# A nanobody against an alphaproteobacterial DNA repair protein: design review, mutation by mutation

The target is a DNA repair protein from Alphaproteobacteria, and the sequence used here may be a single domain of it. The binder is a nanobody of 113 residues.

Target sequence: MLTQIRSLPREPVMTQEQRTSAMIAYLRSVVLAPPATHERGHAIFVDANSAWLGDTPFGLGSMSALSGRMRALLGEALRHDAVGIILAHSHPSGQCRPSACDIAATRRLSEVARALDIALIDHLIFTAKAVYSMRAGGLL

Starting nanobody, the first reference: QVQLQESGGGLVQPGGSLRLSCAASGTDFHVITMGWYRQAPGKERELVASITIWGSTNYAESVEGRFTISRDNVKNTLYLQMNSLKPEDTAMYYCRDIIFDSWGQGTQVTVSS

Predicted complex (target, then binder):
């Protein structure tokens, strides 16, 4: 969706800020897509210039099942040669602050990704009217 | 939902400096991509500078090298340092949450010889 890989020679090159803002808007649209009755999660893979490499649905789920989900996500990241992951999910409740489980699972994913030289850049939590950044909140 | 309040505008001589601030208030949230826009009388509102929560910036060509956008994520505050001001920088300056399309009320900057 946001890839510039196949841009025609006359199309303007997006700045890093423009690419980043477009990726954030995309994540918002995906995780808040109807129906908004349950949490929906998504991940974007990026290169060293924050350029889009790919994306995938992804939910943290319970801590007991986390290792399998991380294995799949990080396998996909390695296939893309990603150096970074941007993660997002929605809270249907309308509160964008992460739960204790969100925090623990995110930190575990960040730790494992770092061992593979992949940065978990951020985990964004969206509601219809607001967003919380785990990195800006000091939770990563 | 997010309330944005600009401050720091005023009257300044050409070549002078001003620092604009935009405070975002509300509960338990962050503003992910913020921008400063300006509107001169009779003109369309234009982007001056923007910054993501991760620090990536973009500047209008007319202000690059003279203006610096920054943010304080702890305070949820956006700044615009404006140096080497010119009369053509005279405008009402607005802060915007770009993702949720929320705008402040604006602060007037007037550069007059």

Numbering runs sequentially along each chain, so nanobody positions do not follow an antibody numbering scheme.

## The site and the starting interface

The site combines helix, strand and loop. One helix offers target residues Q16, E17, T20, S21, I24, A25 and R28. Strands add I86, L124 and the stretch from A130 to S133, loops add R97, I121, D122 and K129, and A136 lies on a second helix. The surface is therefore greasy in the middle (I24, I86, I121, V131), with charges around it: E17 and D122 are negative, R28, R97 and K129 positive.

The nanobody meets it mainly with its three CDR loops. In CDR1, D28 forms a salt bridge with target R97, H30 hydrogen-bonds along the strand at V131 and S133, I32 rests on I24 and V131, and T33 hydrogen-bonds to S21. In CDR2, S50, T52, S56 and N58 gather around E17, I53 sits against A136, and W54 fills the greasy centre while hydrogen-bonding to D122. In CDR3, I99 meets I24, and F100 covers R28 and K129 to V131.

Both the structures and the effects on binding described here are computed; plausible as they may be, none has been measured.

## N58D

The first mutation is in CDR2, where N58 lies against target E17. Aspartate is close to asparagine in size but carries a negative charge.

The mutant outperforms the reference in silico and becomes the new reference. D58 still touches E17 and now reaches T15 as well. Two negative charges close together should be unfavourable, so the contacts do not really explain the gain.

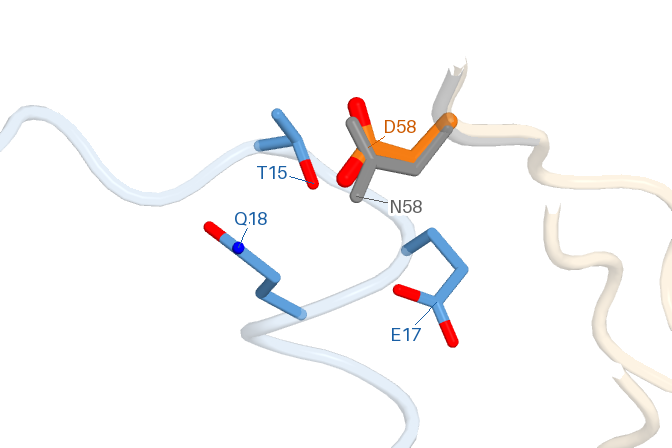
N58D in close-up, with the old side chain in gray, the new one in orange and target residues T15, E17 and Q18 in blue. Here and below, any dashes link polar atoms that lie close in one sampled model; only those that persist from model to model count as bonds in the text.

## F29L with I53V

This mutant trims two hydrophobic side chains. F29 in CDR1 touches target A130, and I53 in CDR2 sits against A136.

The predicted effect is strongly negative, and the reference stays. The model finds no pose it can trust, so there are no new contacts to read. Both replacements are smaller and may fill their places less well, but the pair cannot show which one matters.

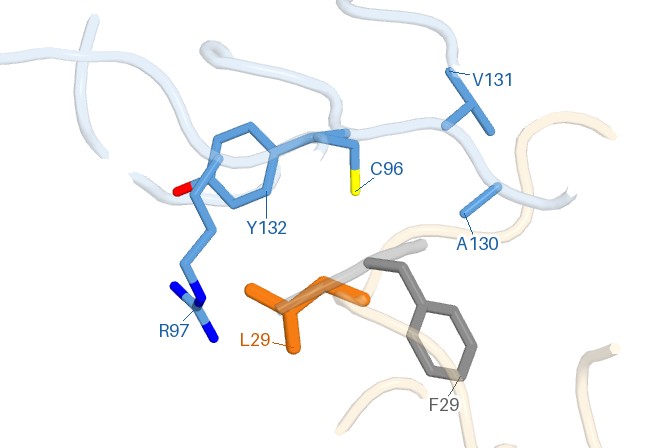
F29L beside target residues C96, R97, A130, V131 and Y132.

## I53F

Here I53 changes alone, and in the other direction: its contact with A136 is offered to a larger, aromatic side chain.

The mutation is predicted to be highly damaging, so I53 remains. Again the modelled complex is too uncertain to yield contacts. Phenylalanine is probably too bulky for the space isoleucine occupies beside A136.

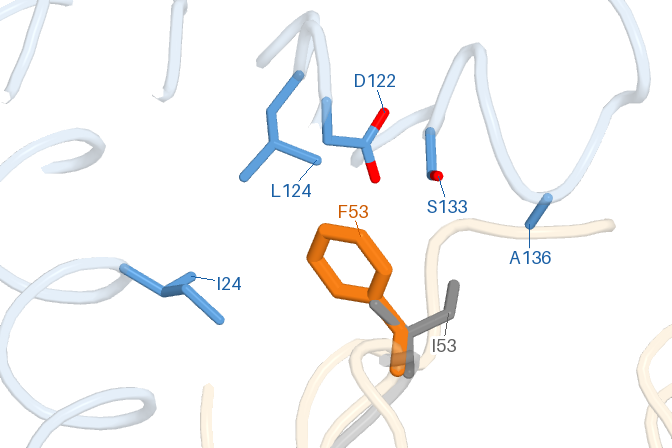
I53F laid onto the earlier design's pose, near target residues I24, D122, L124, S133 and A136.

## I99Y

I99, in CDR3, touches I24 and A25 on the target helix. Tyrosine adds an aromatic ring and a polar hydroxyl.

The modelled interaction gets weaker, and the reference is unchanged. Y99 keeps I24 and A25 and even adds R28. Elsewhere, though, S50 loses its hydrogen bond to E17, and S56 and D58 lose their contacts with that residue, while T33 gains one. The likely cost is this loosening around E17, not a lack of contact at position 99 itself.

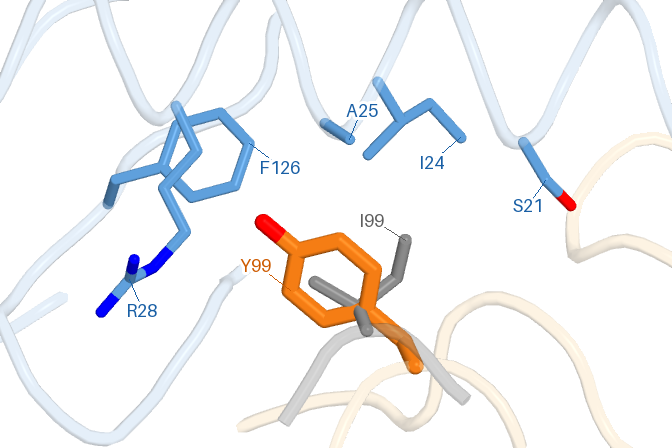
I99Y facing target residues S21, I24, A25, R28 and F126.

## F29I with T57A

F29, still lying on A130, becomes a branched aliphatic residue. In the same mutant T57, a CDR2 residue with only a marginal contact to E17, becomes alanine.

This mutant is predicted to bind much worse and is dropped. No reliable pose emerges. The loss of the aromatic ring at position 29 could contribute, but T57A changes alongside it and the two effects cannot be separated.

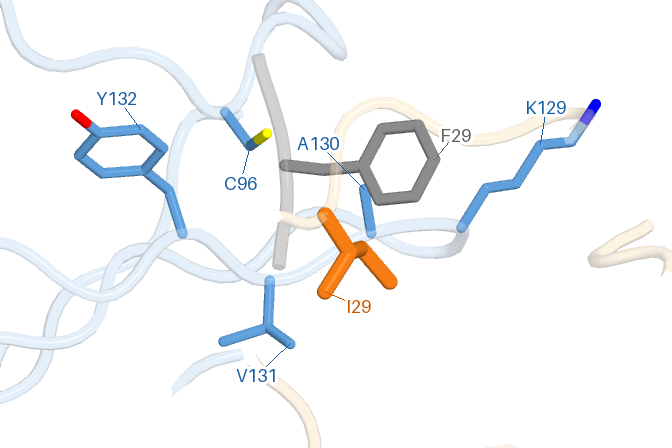
F29I near target residues C96, K129, A130, V131 and Y132.

## D58E

D58, carried forward from the first mutant, touches T15 and E17. Glutamate keeps its negative charge and lengthens the side chain.

The small change has a large predicted cost, and D58 is kept. The model does not commit to a binding pose. Since aspartate is favoured here and glutamate is not, charge alone cannot be the reason; the extra length is the likelier problem.

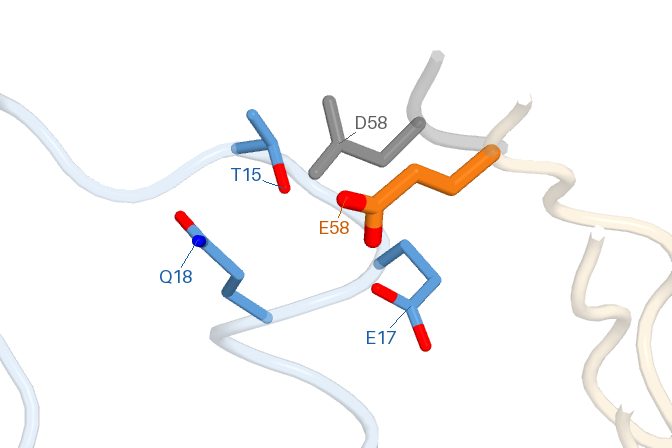
D58E close to target residues T15, E17 and Q18.

## D28A with H30F

Both mutations fall in CDR1. D28 holds the salt bridge with target R97. H30 pairs backbone to backbone with V131, hydrogen-bonds through its side chain to the backbone of S133, and touches Y132, S133 and A136.

In silico, the double mutant falls far short of the reference, which stands. Its pose is not dependable. Alanine cannot form a salt bridge and a phenylalanine side chain cannot hydrogen-bond, so either loss may be to blame.

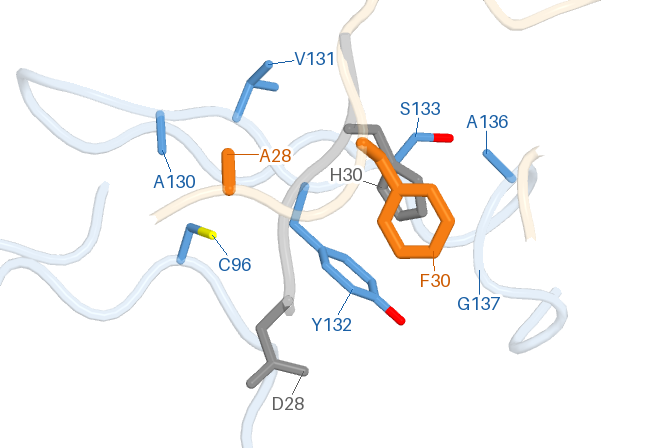
H30F and D28A near target residues C96, A130, V131, Y132, S133, A136 and G137.

## H30F with W54F

H30F returns, this time with a change at W54. That tryptophan touches T20, I24, I86, I121, D122 and L124 and hydrogen-bonds to D122.

Once more the predicted effect is severely negative, and neither mutation is kept. The model offers no trustworthy contacts. Phenylalanine is smaller than tryptophan and has no side-chain group to replace the bond to D122, but H30F is present too, so W54F cannot be judged alone.

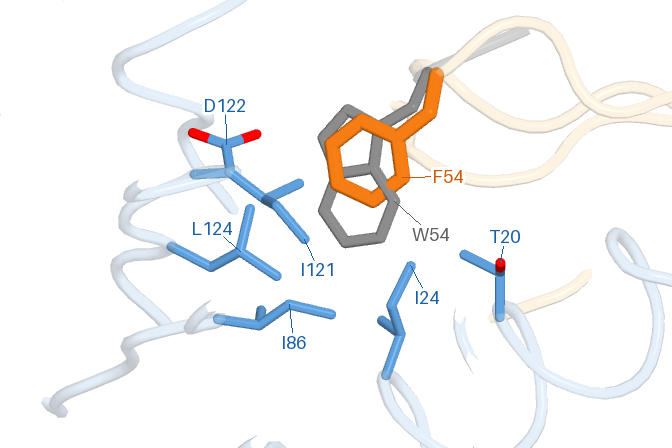
W54F among target residues T20, I24, I86, I121, D122 and L124.

## T33I with S56N

T33, in CDR1, hydrogen-bonds to target S21. S56, in CDR2, touches Q16 and E17. The first becomes hydrophobic, while the second stays polar and grows larger.

The pair is predicted to be advantageous, and both mutations enter the reference. I33 swaps the hydrogen bond for contacts with T20 and S21, N56 only grazes Q16, and F29 loses its contact with A130. A greasier residue at 33 may suit the nearby helix, though the two mutations share the credit.

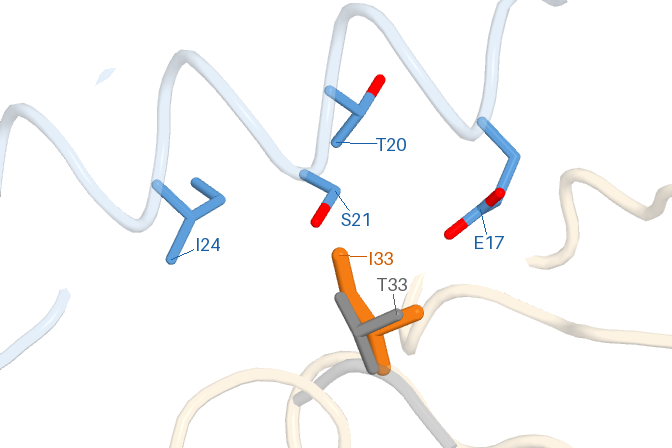
T33I opposite target residues E17, T20, S21 and I24.

## S50P

S50 sits at the start of the CDR2 contacts, against E17. Proline removes the hydroxyl and stiffens the backbone.

Against this reference the mutant underperforms in silico, so serine stays. P50 still touches E17, and I33 even gains I24. Nothing in the contacts accounts for the drop.

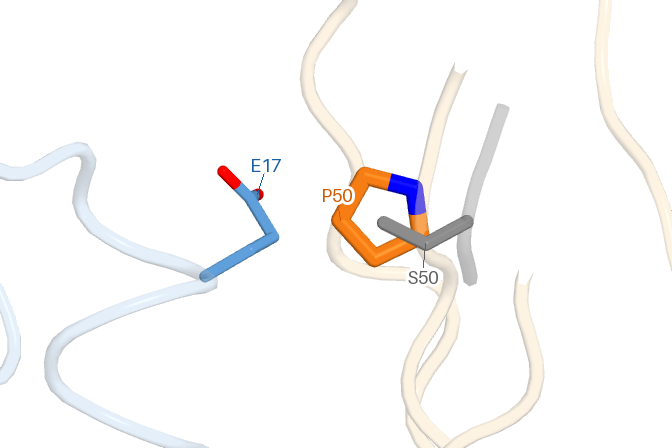
S50P beside target residue E17.

## F29Q

By now F29 makes only slight contacts with C96, A130, V131 and Y132. Glutamine replaces its aromatic ring with a polar amide.

The modelled interaction gets stronger, and Q29 is carried forward. It rests on A130, while I33 gains I24 and N56 gains E17. A polar side chain may be well suited to a position where the ring had so little hold.

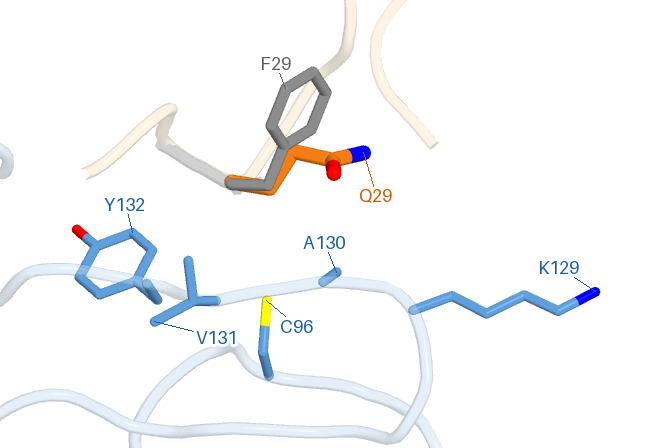
F29Q near target residues C96, K129, A130, V131 and Y132.

## I32V

I32, in CDR1, touches I24 and V131. Valine is also hydrophobic but slightly smaller.

The mutant is predicted to bind better and becomes the reference. V32 keeps V131 but no longer registers against I24. Fewer contacts do not explain a gain; all that can be said is that the smaller side chain seems to be accommodated.

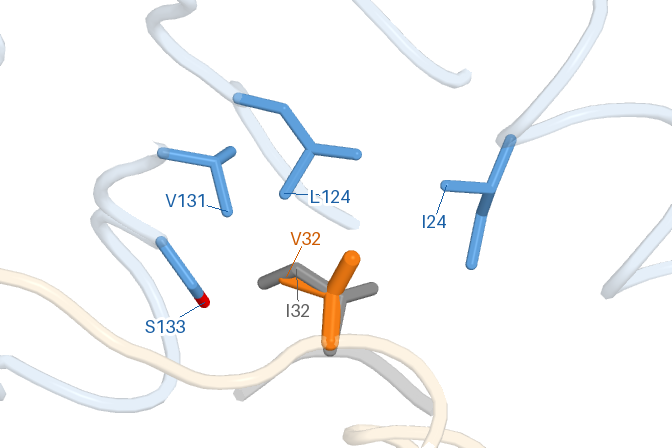
I32V near target residues I24, L124, V131 and S133.

## S50P on the current reference

The same mutation is tried again, now with Q29 and V32 in place. In this reference S50 hydrogen-bonds to E17.

This time the predicted effect is positive, and P50 is retained. It touches E17 without the hydrogen bond. The verdict has reversed since the earlier attempt, which suggests dependence on the surrounding residues, but the contacts do not show how.

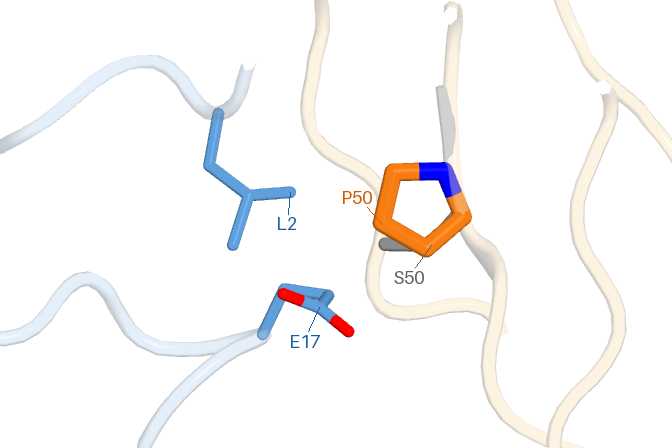
S50P on the later reference, with target residues L2 and E17.

## H30L

H30 now changes alone. It still has its backbone pairing with V131, its side-chain hydrogen bond to the backbone of S133, and its contacts with Y132, S133 and A136.

Leucine is predicted to be very damaging, and histidine remains. No confident arrangement survives. A leucine side chain cannot hydrogen-bond, so the lost link to S133 is a reasonable explanation, and one that also fits both mutants containing H30F.

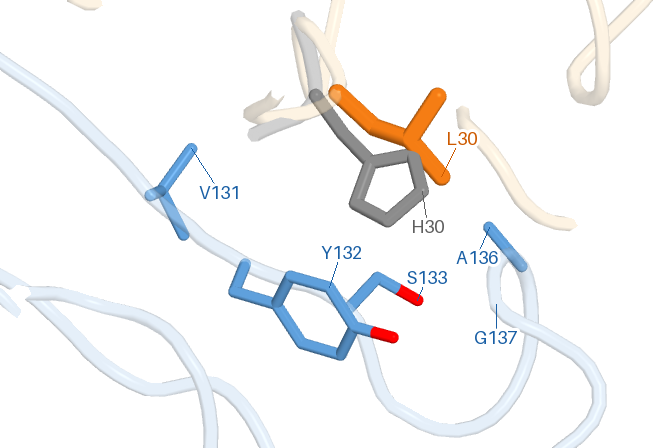
H30L facing target residues V131, Y132, S133, A136 and G137.

## N56K

N56 has settled in well: it touches Q16, E17 and T20 and hydrogen-bonds to T20. Lysine is longer and positively charged, which might seem a good match for E17.

Yet the mutant is predicted to bind far worse, and N56 stays. K56 finds no steady partner on the target. I33 moves from I24 to T20, W54 loses T20, and D58 no longer sits close to E17. Losing the asparagine's contacts probably outweighs any attraction between opposite charges.

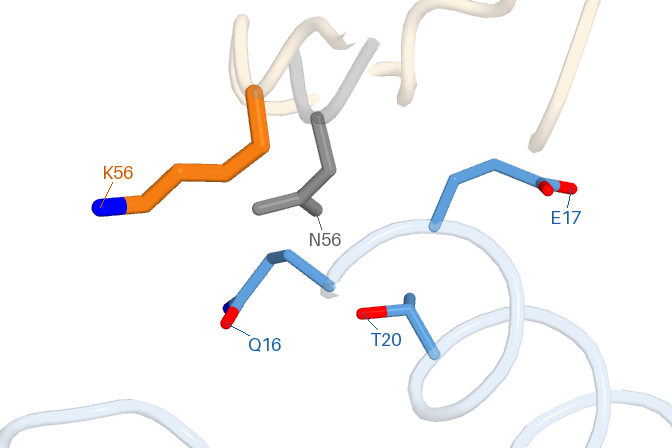
N56K near target residues Q16, E17 and T20.

## The final design

The best design is the reference that carries N58D, T33I, S56N, F29Q, I32V and S50P. It is predicted to bind far better than the starting nanobody, with a confidently modelled interface.

Final nanobody: QVQLQESGGGLVQPGGSLRLSCAASGTDQHVVIMGWYRQAPGKERELVAPITIWGNTDYAESVEGRFTISRDNVKNTLYLQMNSLKPEDTAMYYCRDIIFDSWGQGTQVTVSS

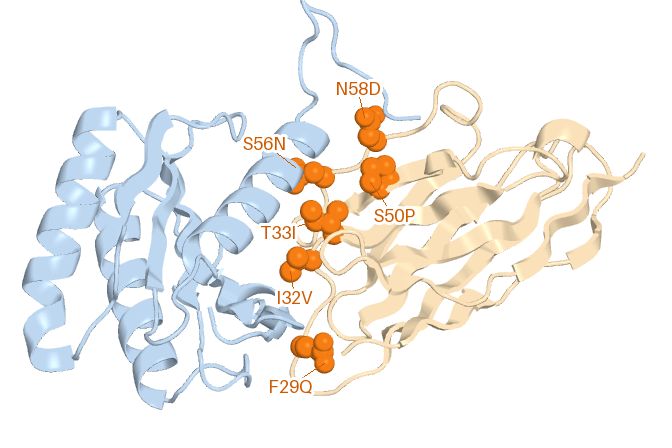
The whole final complex, with the target in pale blue, the nanobody in pale orange and the side chains that differ from the start as orange spheres.

## What this target wants from a binder

The predictions favor a polar anchor on the target strand from V131 to S133. H30 fills that role, and every hydrophobic replacement tried there fares far worse, although only leucine was tested alone. D28 offers a matching charge to R97 and is worth keeping, but its own weight is untested.

Around the greasy centre, they favor hydrophobic side chains of the right size. I53 suits A136: phenylalanine alone is strongly disfavored, and valine fails in a pair. I99 is preferred to tyrosine beside I24. Valine works at 32, and isoleucine at 33 is promising, though it arrived together with S56N. W54 spans the centre and bonds to D122; its one replacement was tested only with H30F, so caution is the sensible course. F100 covers a broad patch from R28 to V131 and was never varied.

Near E17, compact side chains do best. Aspartate is favored at 58 over both asparagine and the longer glutamate, despite the nearby negative charge. Asparagine at 56 makes a useful bond to T20, whereas lysine is best avoided. Proline at 50 helps only in the later background, so it should be retested whenever its neighbors change. At 29, glutamine is favored over phenylalanine, while leucine and isoleucine appear only in poor pairs.

The broader lesson is to match size as well as chemistry, and to be wary of simple charge arguments: at E17, they would have pointed the wrong way twice.